Side-chain replacements in a minibinder against an OmpA-like domain-containing protein

Target, an OmpA-like domain-containing protein from Gemmatimonadota: MRGSVVRHLDRVFVPWAPVRAPAGRYDRSGESGGSTFFVDRHPPCYNMNDPSDTRIPRIIDRMVRPLARGSGFALLLVLLLYGFPQPGVAQYQPPRILYVLNPPSTGNEPKGTLSDRRYYVDRGVEMSINKGNILNVYREKRLNPSVPPIRMLIGTMEITDAKSGSSLGRFLPNQAAMAHPIIRYKTAMVSDLVVPRLVIDSGVLFDPGDATLKADAAEEFAKVARFVEMFTPSKLVIEGHTDSDGDAEANQVLSELRARSVVEYMIVEFDFINAEMIESRGYGEDQPLVPNDSPENKTLNRRIEALVWE

Starting binder: QPLIDYSGVDDEDDLTEAFERQLNEKMQELAEQNGLDANGEIDFDAMTDEQFEQFMAVRKELHAAYMAVRDR

Predicted structure:
């Protein structure tokens, strides 16, 4: 496939792309030139007059109760505090495919009929999803009704346009995953998860064959920490990946140890990251980003991924 | 109001495909009501910003209703 060089140029190693800058002019003029696409026209999804909100409701009670003697004024303050949308529950909701454009398809059609599919994702620039970003796409499958569904990686989504409240992308399937019999439709679908990720070259973090972090890796972890602060997830997943060189079982072990080293460092270095919210996974050589058919491609496969899981 | 009777469907992919079909039908109806039908497809290039926001809001609402059914 010609795509190995193009994939390298498709910013696999660019963490969150420079388009994270809060410049209001990015992509706004590309769709409509109007301001009606921005999220400020939608009520916040996290409008929670919920007593379980961890903000300080007791302080609010103290302020309101002394004022309650002026009944009209106190009622207005209560309505202002509880009757209006509040900045949300800190509960992160992972992005999902909302709508599938041209042509509608299950992916089971004969070859050559699936060419121009586009996908709207239900999050955009408000979640730092920007043009050029590449996100992981997962299909949820319930193998047994009594257990939670699993997330199967089915490919990646390249964001081609982003607005407040939505983004548009193109799906690149992982052919091995899409061949699995449990995946009945061989394309991305509505409700598939589109998970934000940060990819770090393992060579920046580790010496060859080693799981001990290099001393100068601090800049890469600051990037991951900004990622966590931005999304406030309940679960961050650190994945380790290798190329296909060497023994597959040894690569599995190495990838697990590397991911664990990153998790342990992050917990120690950042007080807002704790063991309950962060998890390590190793995949060895089993989840290549590109074919292992050149030294350049093998370098792309030797990576750590930080994923905003939940 | 549920859009779809999902009884008898036991695979999540089949549920999702059924939802996509019904969502497309509802969106096409909305497009026809707003003069945005082009050969049986929605003409997104002709949409105003307001129309686009309306279409996305309807999609989000219908998707949330579907997720509530699927997650039961």
């Amino acid at each position: 496939m010609r795509g190995s060089v193009v994939r390298h140029l498709d910013r696999v190693f660019v963490p969150w792309a420079p388009v994270r800058a809060p410049a209001g002019r990015y992509d706004r003029s590309g769709e409509s030139g109007g301001s009606t696409f921005f999220v400020d026209r939608h009520p916040p999804c996290y409008n929670m007059n919920d007593p379980s909100d961890t903000r300080i409701p007791r302080i609010i009670d103290r302020m309101v109760r002394p004022l309650a003697r002026g009944s009209g004024f106190a009622l207005l303050l209560v309505l202002l505090l509880y009757g209006f949308p509040q900045p949300g529950v800190a509960q992160y909701q992972p992005p999902r495919i909302l709508y599938v454009l041209n042509p509608p398809s299950t992916g089971n059609e004969p070859k050559g009929t699936l060419s121009d599919r586009r996908y709207y994702v239900d999050r955009g620039v408000e979640m730092s999803i920007n043009k050029g970003n590449i996100l992981n796409v997962y299909r949820e499958k319930r193998l047994n009704p009594s257990v939670p569904p699993i997330r199967m990686l089915i490919g990646t989504m390249e964001i081609t346009d982003a607005k407040s409240g939505s983004s548009l992308g193109r799906f690149l399937p992982n052919q091995a995953a899409m061949a699995h019999p449990i995946i009945r439709y061989k394309t991305a679908m509505v409700s598939d998860l589109v998970v934000p990720r940060l990819v770090i070259d393992s060579g920046v973090l580790f010496d060859p064959g080693d799981a001990t972090l290099k001393a100068d890796a601090a800049e890469e972890f600051a990037k991951v920490a900004r990622f966590v602060e931005m999304f406030t997830p309940s679960k961050l997943v650190i994945e380790g990946h290798t190329d296909s060189d060497g023994d597959a079982e040894a690569n599995q072990v190495l990838s697990e140890l590397r991911a664990r080293s990153v998790v342990e460092y992050m917990i120690v270095e950042f007080d807002f990251i704790n063991a309950e919210m962060i998890e390590s996974r190793g995949y060895g050589e089993d989840q290549p980003l590109v074919p292992n058919d050149s030294p350049e491609n093998k370098t792309l496969n030797r990576r750590i991924e930080a994923l905003v899981w939940e | 109001q549920p859009l779809i009777d999902y009884s008898g469907v036991d695979d999540e992919d089949d549920l999702t495909e059924a939802f996509e079909r019904q969502l497309n039908e509802k969106m096409q109806e909305l497009a026809e009501q707003n003069g945005l039908d082009a050969n049986g497809e929605i003409d997104f290039d002709a949409m105003t910003d307001e129309q686009f926001e309306q279409f996305m809001a309807v999609r989000k609402e219908l998707h949330a209703a579907y997720m509530a059914v699927r997650d039961r």

All structures were modelled, and every statement about binding rests on a computed assessment of the interface rather than a measurement.

1. The mutant p.Glu53Tyr/p.Tyr66Asp/p.Arg70Leu was predicted to be strongly deleterious. In the binder's second helix, Glu53 and Tyr66 had only grazed the target, while Arg70 had formed a salt bridge with target Glu140, despite lying near the like-charged target Arg96. Leucine cannot make that bridge, but no reliable pose emerged to show which replacement mattered.

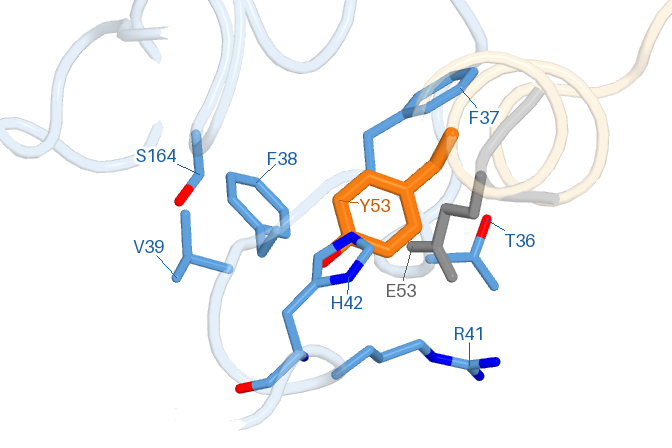
p.Glu53Tyr, overlaid on the earlier pose near target Phe38 and His42, with the old side chain gray, the new one orange and target residues blue. Only one of the repeated predictions is pictured each time, with dashes for its possible hydrogen bonds; only those that persist from model to model count as bonds in the text.

2. With p.Thr16Leu/p.Leu23Ile/p.Asp49Leu, predicted binding was greatly reduced. In the binder's first helix, Thr16 had packed against target Met189 and Val190, whereas Leu16 kept only Met189. Ile23 lost the contact Leu23 had made with target Tyr99, and position 49 had no stable partner in either form. The binder docked differently, and the lost nonpolar contacts may have contributed to the decline.

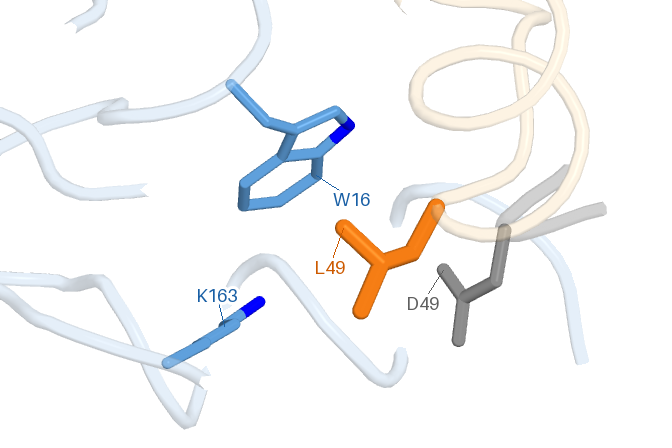
p.Asp49Leu near target Trp16 and Lys163, with the old binder overlaid on the new pose.

3. The pair p.Asp13Leu/p.Glu53Ile was expected to reduce affinity sharply. Binder Asp13 had formed salt bridges with target Arg139 and Lys141 and a hydrogen bond to the backbone of target Arg184. A leucine side chain can make neither interaction, so this was a likelier cause than the peripheral change at 53, although the mutant gave no dependable pose to inspect.

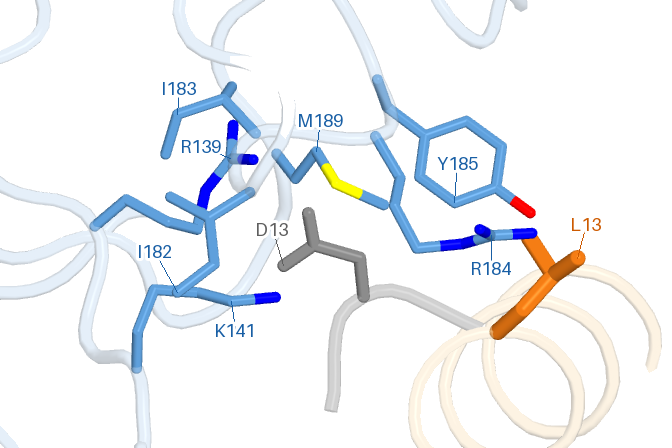
p.Asp13Leu, overlaid on the earlier pose near target Arg139, Lys141, Arg184 and Tyr185.

4. Predicted binding was reduced by p.Glu17Val/p.Glu53Asp. Binder Glu17 had lain against target Thr106, Tyr185 and Met189; the shorter valine reached only Tyr185, and Asp53 had no lasting contact. As the pose shifted, binder Asp45 gained a salt bridge with target Lys163, but binder Asp11 lost its bridge with target Lys141. The losses apparently outweighed the gains.

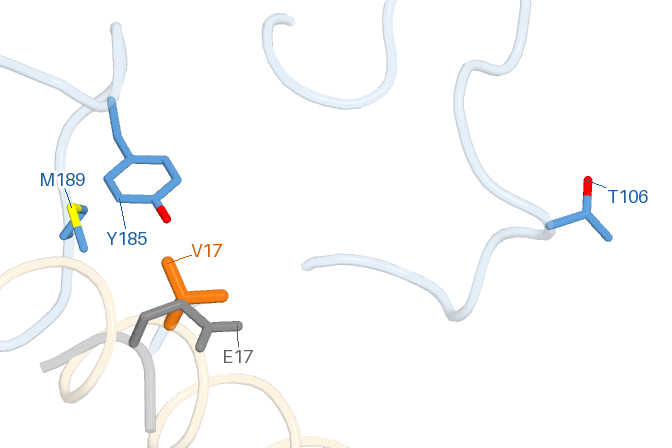
p.Glu17Val beside target Thr106, Tyr185 and Met189.

5. The combination p.Asp49Leu/p.Glu53Val was predicted to be deleterious. It exchanged two acids in the second helix for nonpolar residues, and the binder adopted another pose. Only Glu53 had even brushed the target, and neither new side chain engaged it, so direct contacts did not explain the result.

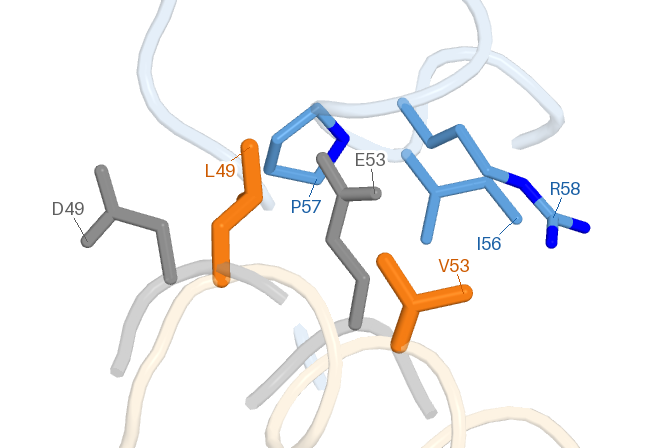
p.Asp49Leu/p.Glu53Val near target Ile56, Pro57 and Arg58, with the old binder overlaid on the new pose.

6. For p.Glu20Asp/p.Phe52Trp, predicted binding was essentially unchanged. In a different pose, binder Asp20 still touched target Val190 but lacked the backbone hydrogen bond and the contact with target Val100 that Glu20 had made. Binder Trp52 retained target Tyr120 and lost Lys163. Each replacement preserved its chemical class and one partner, which may have sufficed. The starting binder remained the current lead.

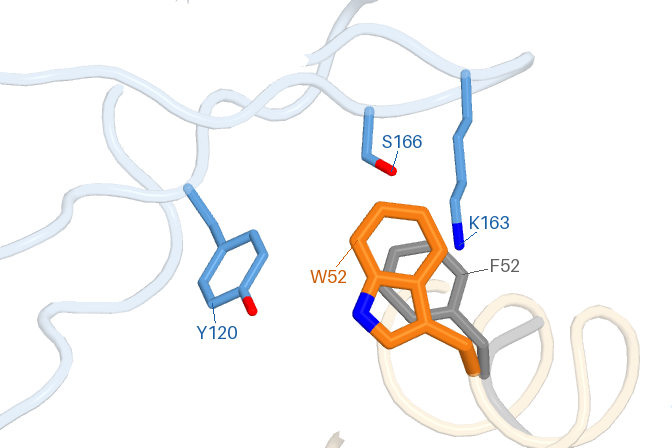
p.Phe52Trp near target Tyr120, Lys163 and Ser166, with the old binder overlaid on the new pose.

7. The mutant p.Glu32Arg/p.Arg59Leu/p.His63Phe was expected to enhance affinity greatly. The pose changed, and binder Leu59 packed against target Leu98 and Tyr99, as arginine had, but without a charge. His63 had touched target Arg96 and Leu98 and hydrogen-bonded to Ser191; Phe63 gave up that bond and lay against all three, plus Val190. Position 32 made no stable contact before or after. Nonpolar side chains plausibly suited this largely hydrophobic strand surface, though their separate effects were unresolved. All three replacements were carried forward in the new lead.

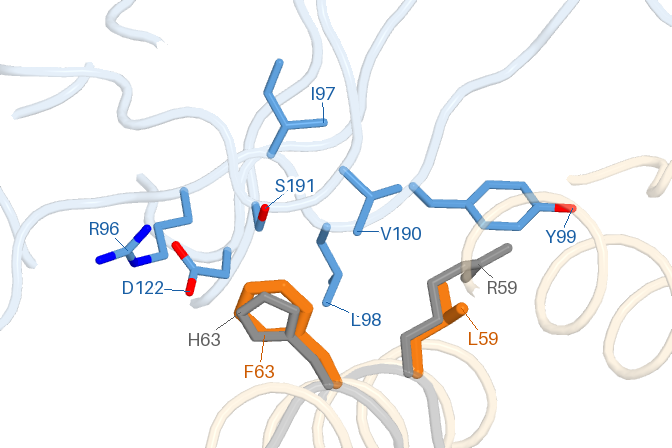
p.His63Phe and p.Arg59Leu near target Arg96, Leu98, Tyr99, Val190 and Ser191, with the old binder overlaid on the new pose.

8. Relative to the current lead, p.Gln33Glu/p.Glu53Lys/p.Val69Gln was predicted to be neutral. Binder Glu53 and Val69 lost marginal contacts with target Ser164 and Met48, respectively, and position 33 stayed unengaged as the pose shifted. The tolerated charge reversal suggested that the current lead did not need an acid at 53.

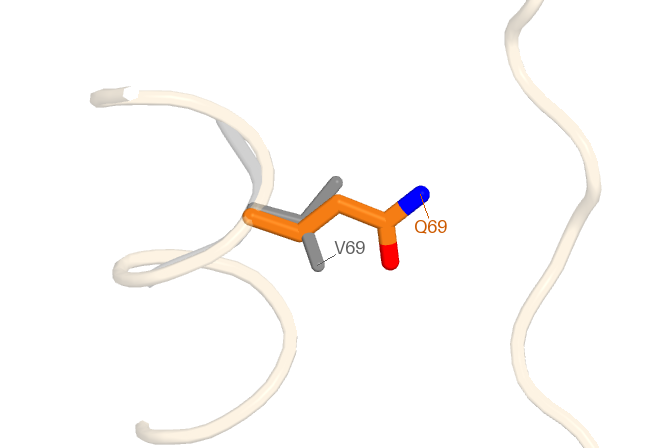
p.Val69Gln, with the old binder overlaid on the new pose and no target residue near enough to draw.

9. Predicted binding was unchanged by p.Glu29Ala/p.Leu62Val. Binder position 29 had no partner in either form, and the smaller Val62 lost leucine's contact with target Ile60. A shift in pose brought binder Asn24 against target Pro103 and binder Asp71 into a salt bridge with target Arg142, possibly compensating.

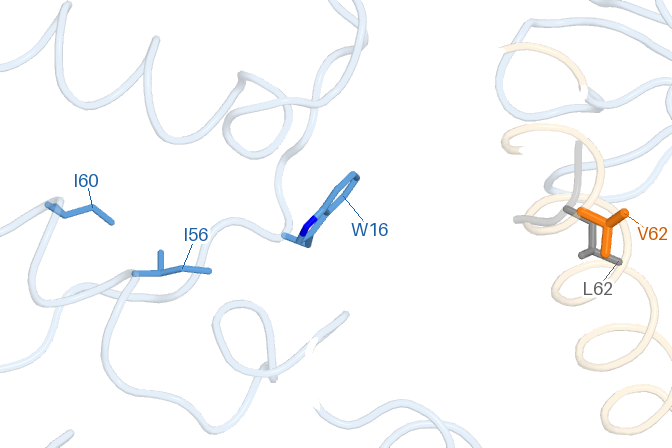
p.Leu62Val near target Trp16, Ile56 and Ile60.

10. No appreciable change in affinity was expected from p.Arg32Pro/p.Phe44Trp. In the loop between the binder's helices, Trp44 covered target Tyr99, Leu101 and Tyr120, just as phenylalanine had, while a shift added contact between binder Met56 and target Ser166. Pro32, like Arg32, stayed off the target. Its tolerance suggested that the gain in mutant 7 had come mainly from positions 59 and 63.

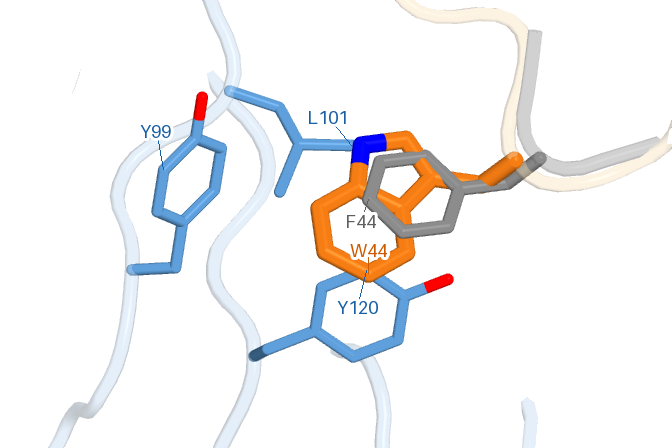
p.Phe44Trp near target Tyr99, Leu101 and Tyr120, with the old binder overlaid on the new pose.

11. The replacements p.Lys26Glu/p.Phe55Tyr were predicted to be neutral. The pose shifted, but neither binder position held a steady target contact before or after. The reversed charge and added hydroxyl therefore seemed to have little to act on.

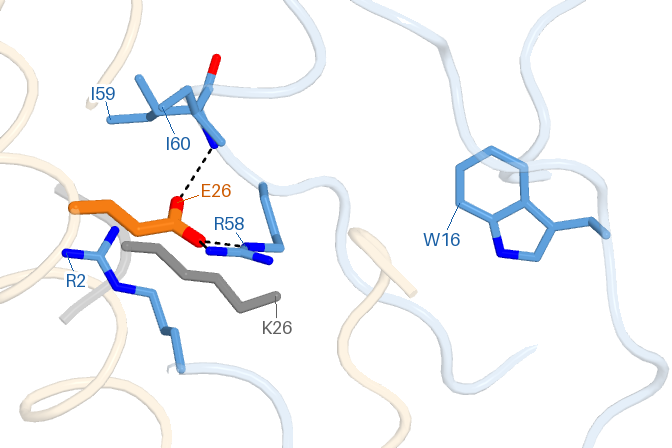
p.Lys26Glu near target Arg2, Trp16, Arg58 and Ile60.

12. With p.Glu50Gly/p.Phe55Val, predicted binding stayed about the same. Both replacements trimmed side chains in the second helix that had no regular target partner, and neither created one. Although glycine and valine generally favor helices less, the model registered a shifted pose without an evident penalty.

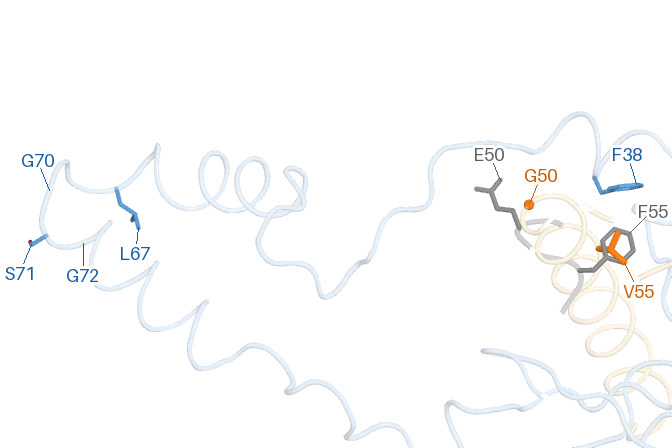
p.Glu50Gly/p.Phe55Val near target Phe38, Leu67 and Ser71.

13. The mutant p.Glu17Leu/p.Glu20Ser was expected to leave affinity unchanged. In a new pose, binder Leu17 kept glutamate's contacts with target Tyr185 and Met189 and added Pro104 and Ser105. Binder Ser20 lost the hydrogen bond to the backbone of target Val190, but still touched that residue and reached Pro104. Neither acid appeared essential, and leucine's greater reach might explain the contrast with valine in mutant 4, though the background and accompanying replacement also differed.

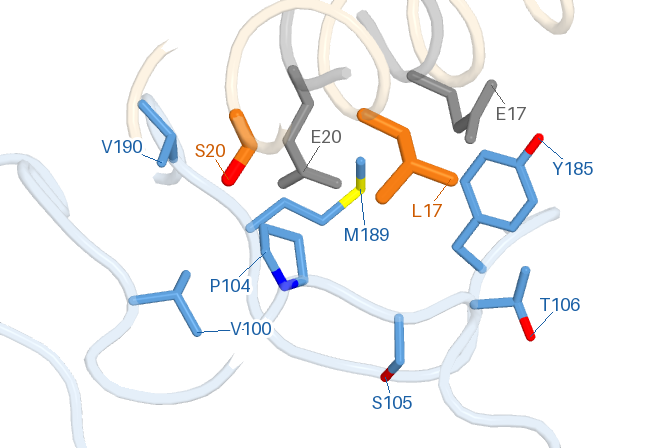
p.Glu17Leu/p.Glu20Ser near target Pro104, Ser105, Tyr185, Met189 and Val190.

14. A neutral effect was predicted for p.Gln1Met/p.Gln22Glu/p.Glu41Arg. All three original binder residues had only skimmed the target. In the altered pose, Met1 had no stable contact, Glu22 hydrogen-bonded to the backbone of target Ile60, and Arg41 grazed target Asn102. These peripheral exchanges seemed to matter little.

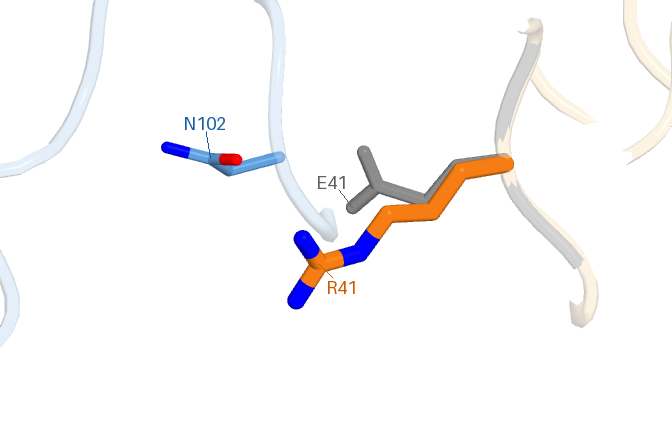
p.Glu41Arg near target Asn102, with the old binder overlaid on the new pose.

15. Predicted binding was improved by p.Glu12Leu/p.Leu23Gln. Binder Glu12 had formed a salt bridge and a backbone hydrogen bond with target Arg142; Leu12 instead packed against target Glu140 and Arg142, presumably along their aliphatic portions. Binder Gln23 kept leucine's contact with target Tyr99, which isoleucine had lost in mutant 2, and added a hydrogen bond to the backbone of target Leu98. The pose shifted, and binder Glu17 lost target Met189. Either replacement could have supplied the gain, and both entered the current lead.

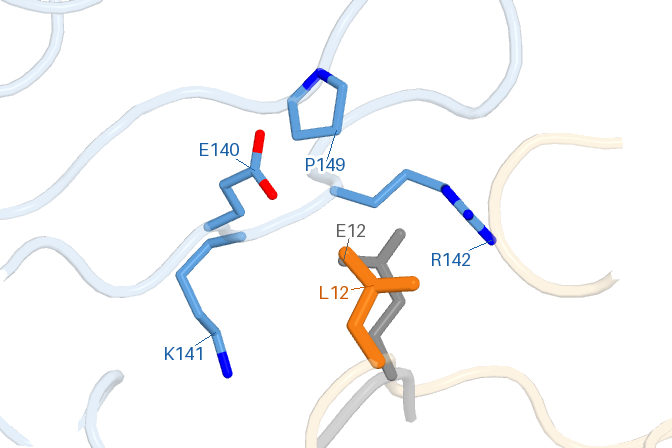
p.Glu12Leu beside target Glu140, Lys141 and Arg142.

16. The pair p.Glu20Met/p.Glu41Arg was predicted to be neutral. Binder Met20 traded the hydrogen bond to the backbone of target Val190 for broader packing on target Val100, Met189 and Val190. Binder Arg41 settled against target Asn102, which glutamate had only brushed, and a shift brought binder Asn24 to target Pro104. The extra packing may simply have offset the lost bond, and neither replacement was retained.

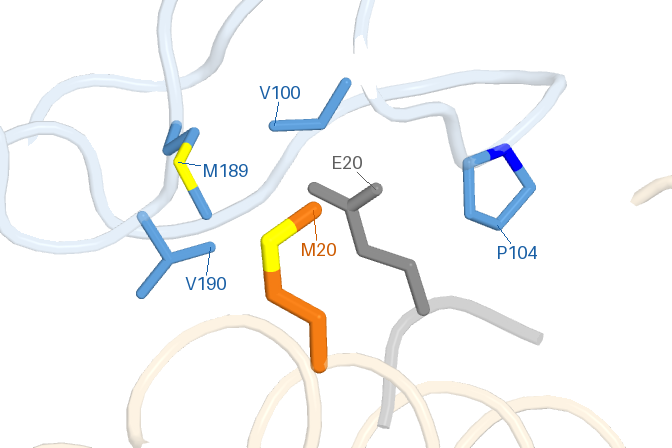
p.Glu20Met near target Val100, Pro104, Met189 and Val190.

The best design was mutant 15, which carried p.Glu12Leu/p.Leu23Gln/p.Glu32Arg/p.Arg59Leu/p.His63Phe relative to the start. Its interface was modelled with confidence, and its predicted binding was greatly improved.

Final binder: QPLIDYSGVDDLDDLTEAFERQQNEKMQELARQNGLDANGEIDFDAMTDEQFEQFMAVLKELFAAYMAVRDR

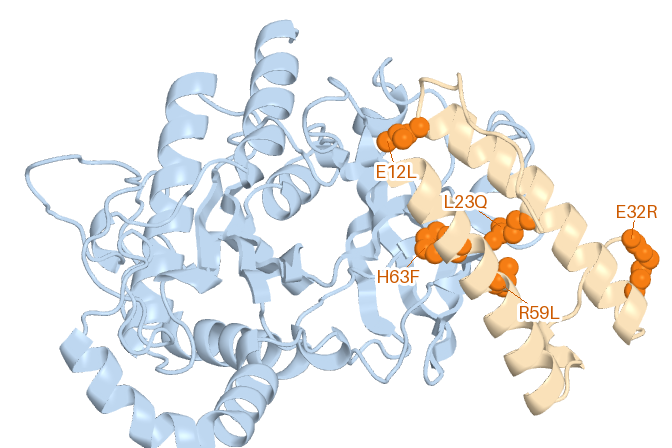
The whole final complex, with the target pale blue, the binder pale orange and side chains that differ from the start as orange spheres.

The predictions favored nonpolar coverage of the target surface formed by Leu98, Tyr99, Tyr120 and Val190. Binder Leu59 and Phe63 supplied this alongside Phe19, Met27, Met56 and the aromatic residues at 44 and 52, where tryptophan was tolerated without benefit. Binder Gln23 combined packing with a hydrogen bond to the target's Leu98 backbone. At the basic patch of target Arg139, Lys141 and Arg184, the models favored keeping the binder's acidic Asp11, Asp13 and Asp14, while neighboring position 12 accepted leucine. Position 20 tolerated acidic, small polar and nonpolar side chains, all of which stayed against target Val190.

The predictions argued against removing the salt bridges of binder Asp13 or Arg70, losing packing at 16, 17 or 23, and placing nonpolar residues at 49 and 53, although each warning came from combined replacements. Changes at binder positions with little target contact otherwise offered no evident predicted advantage.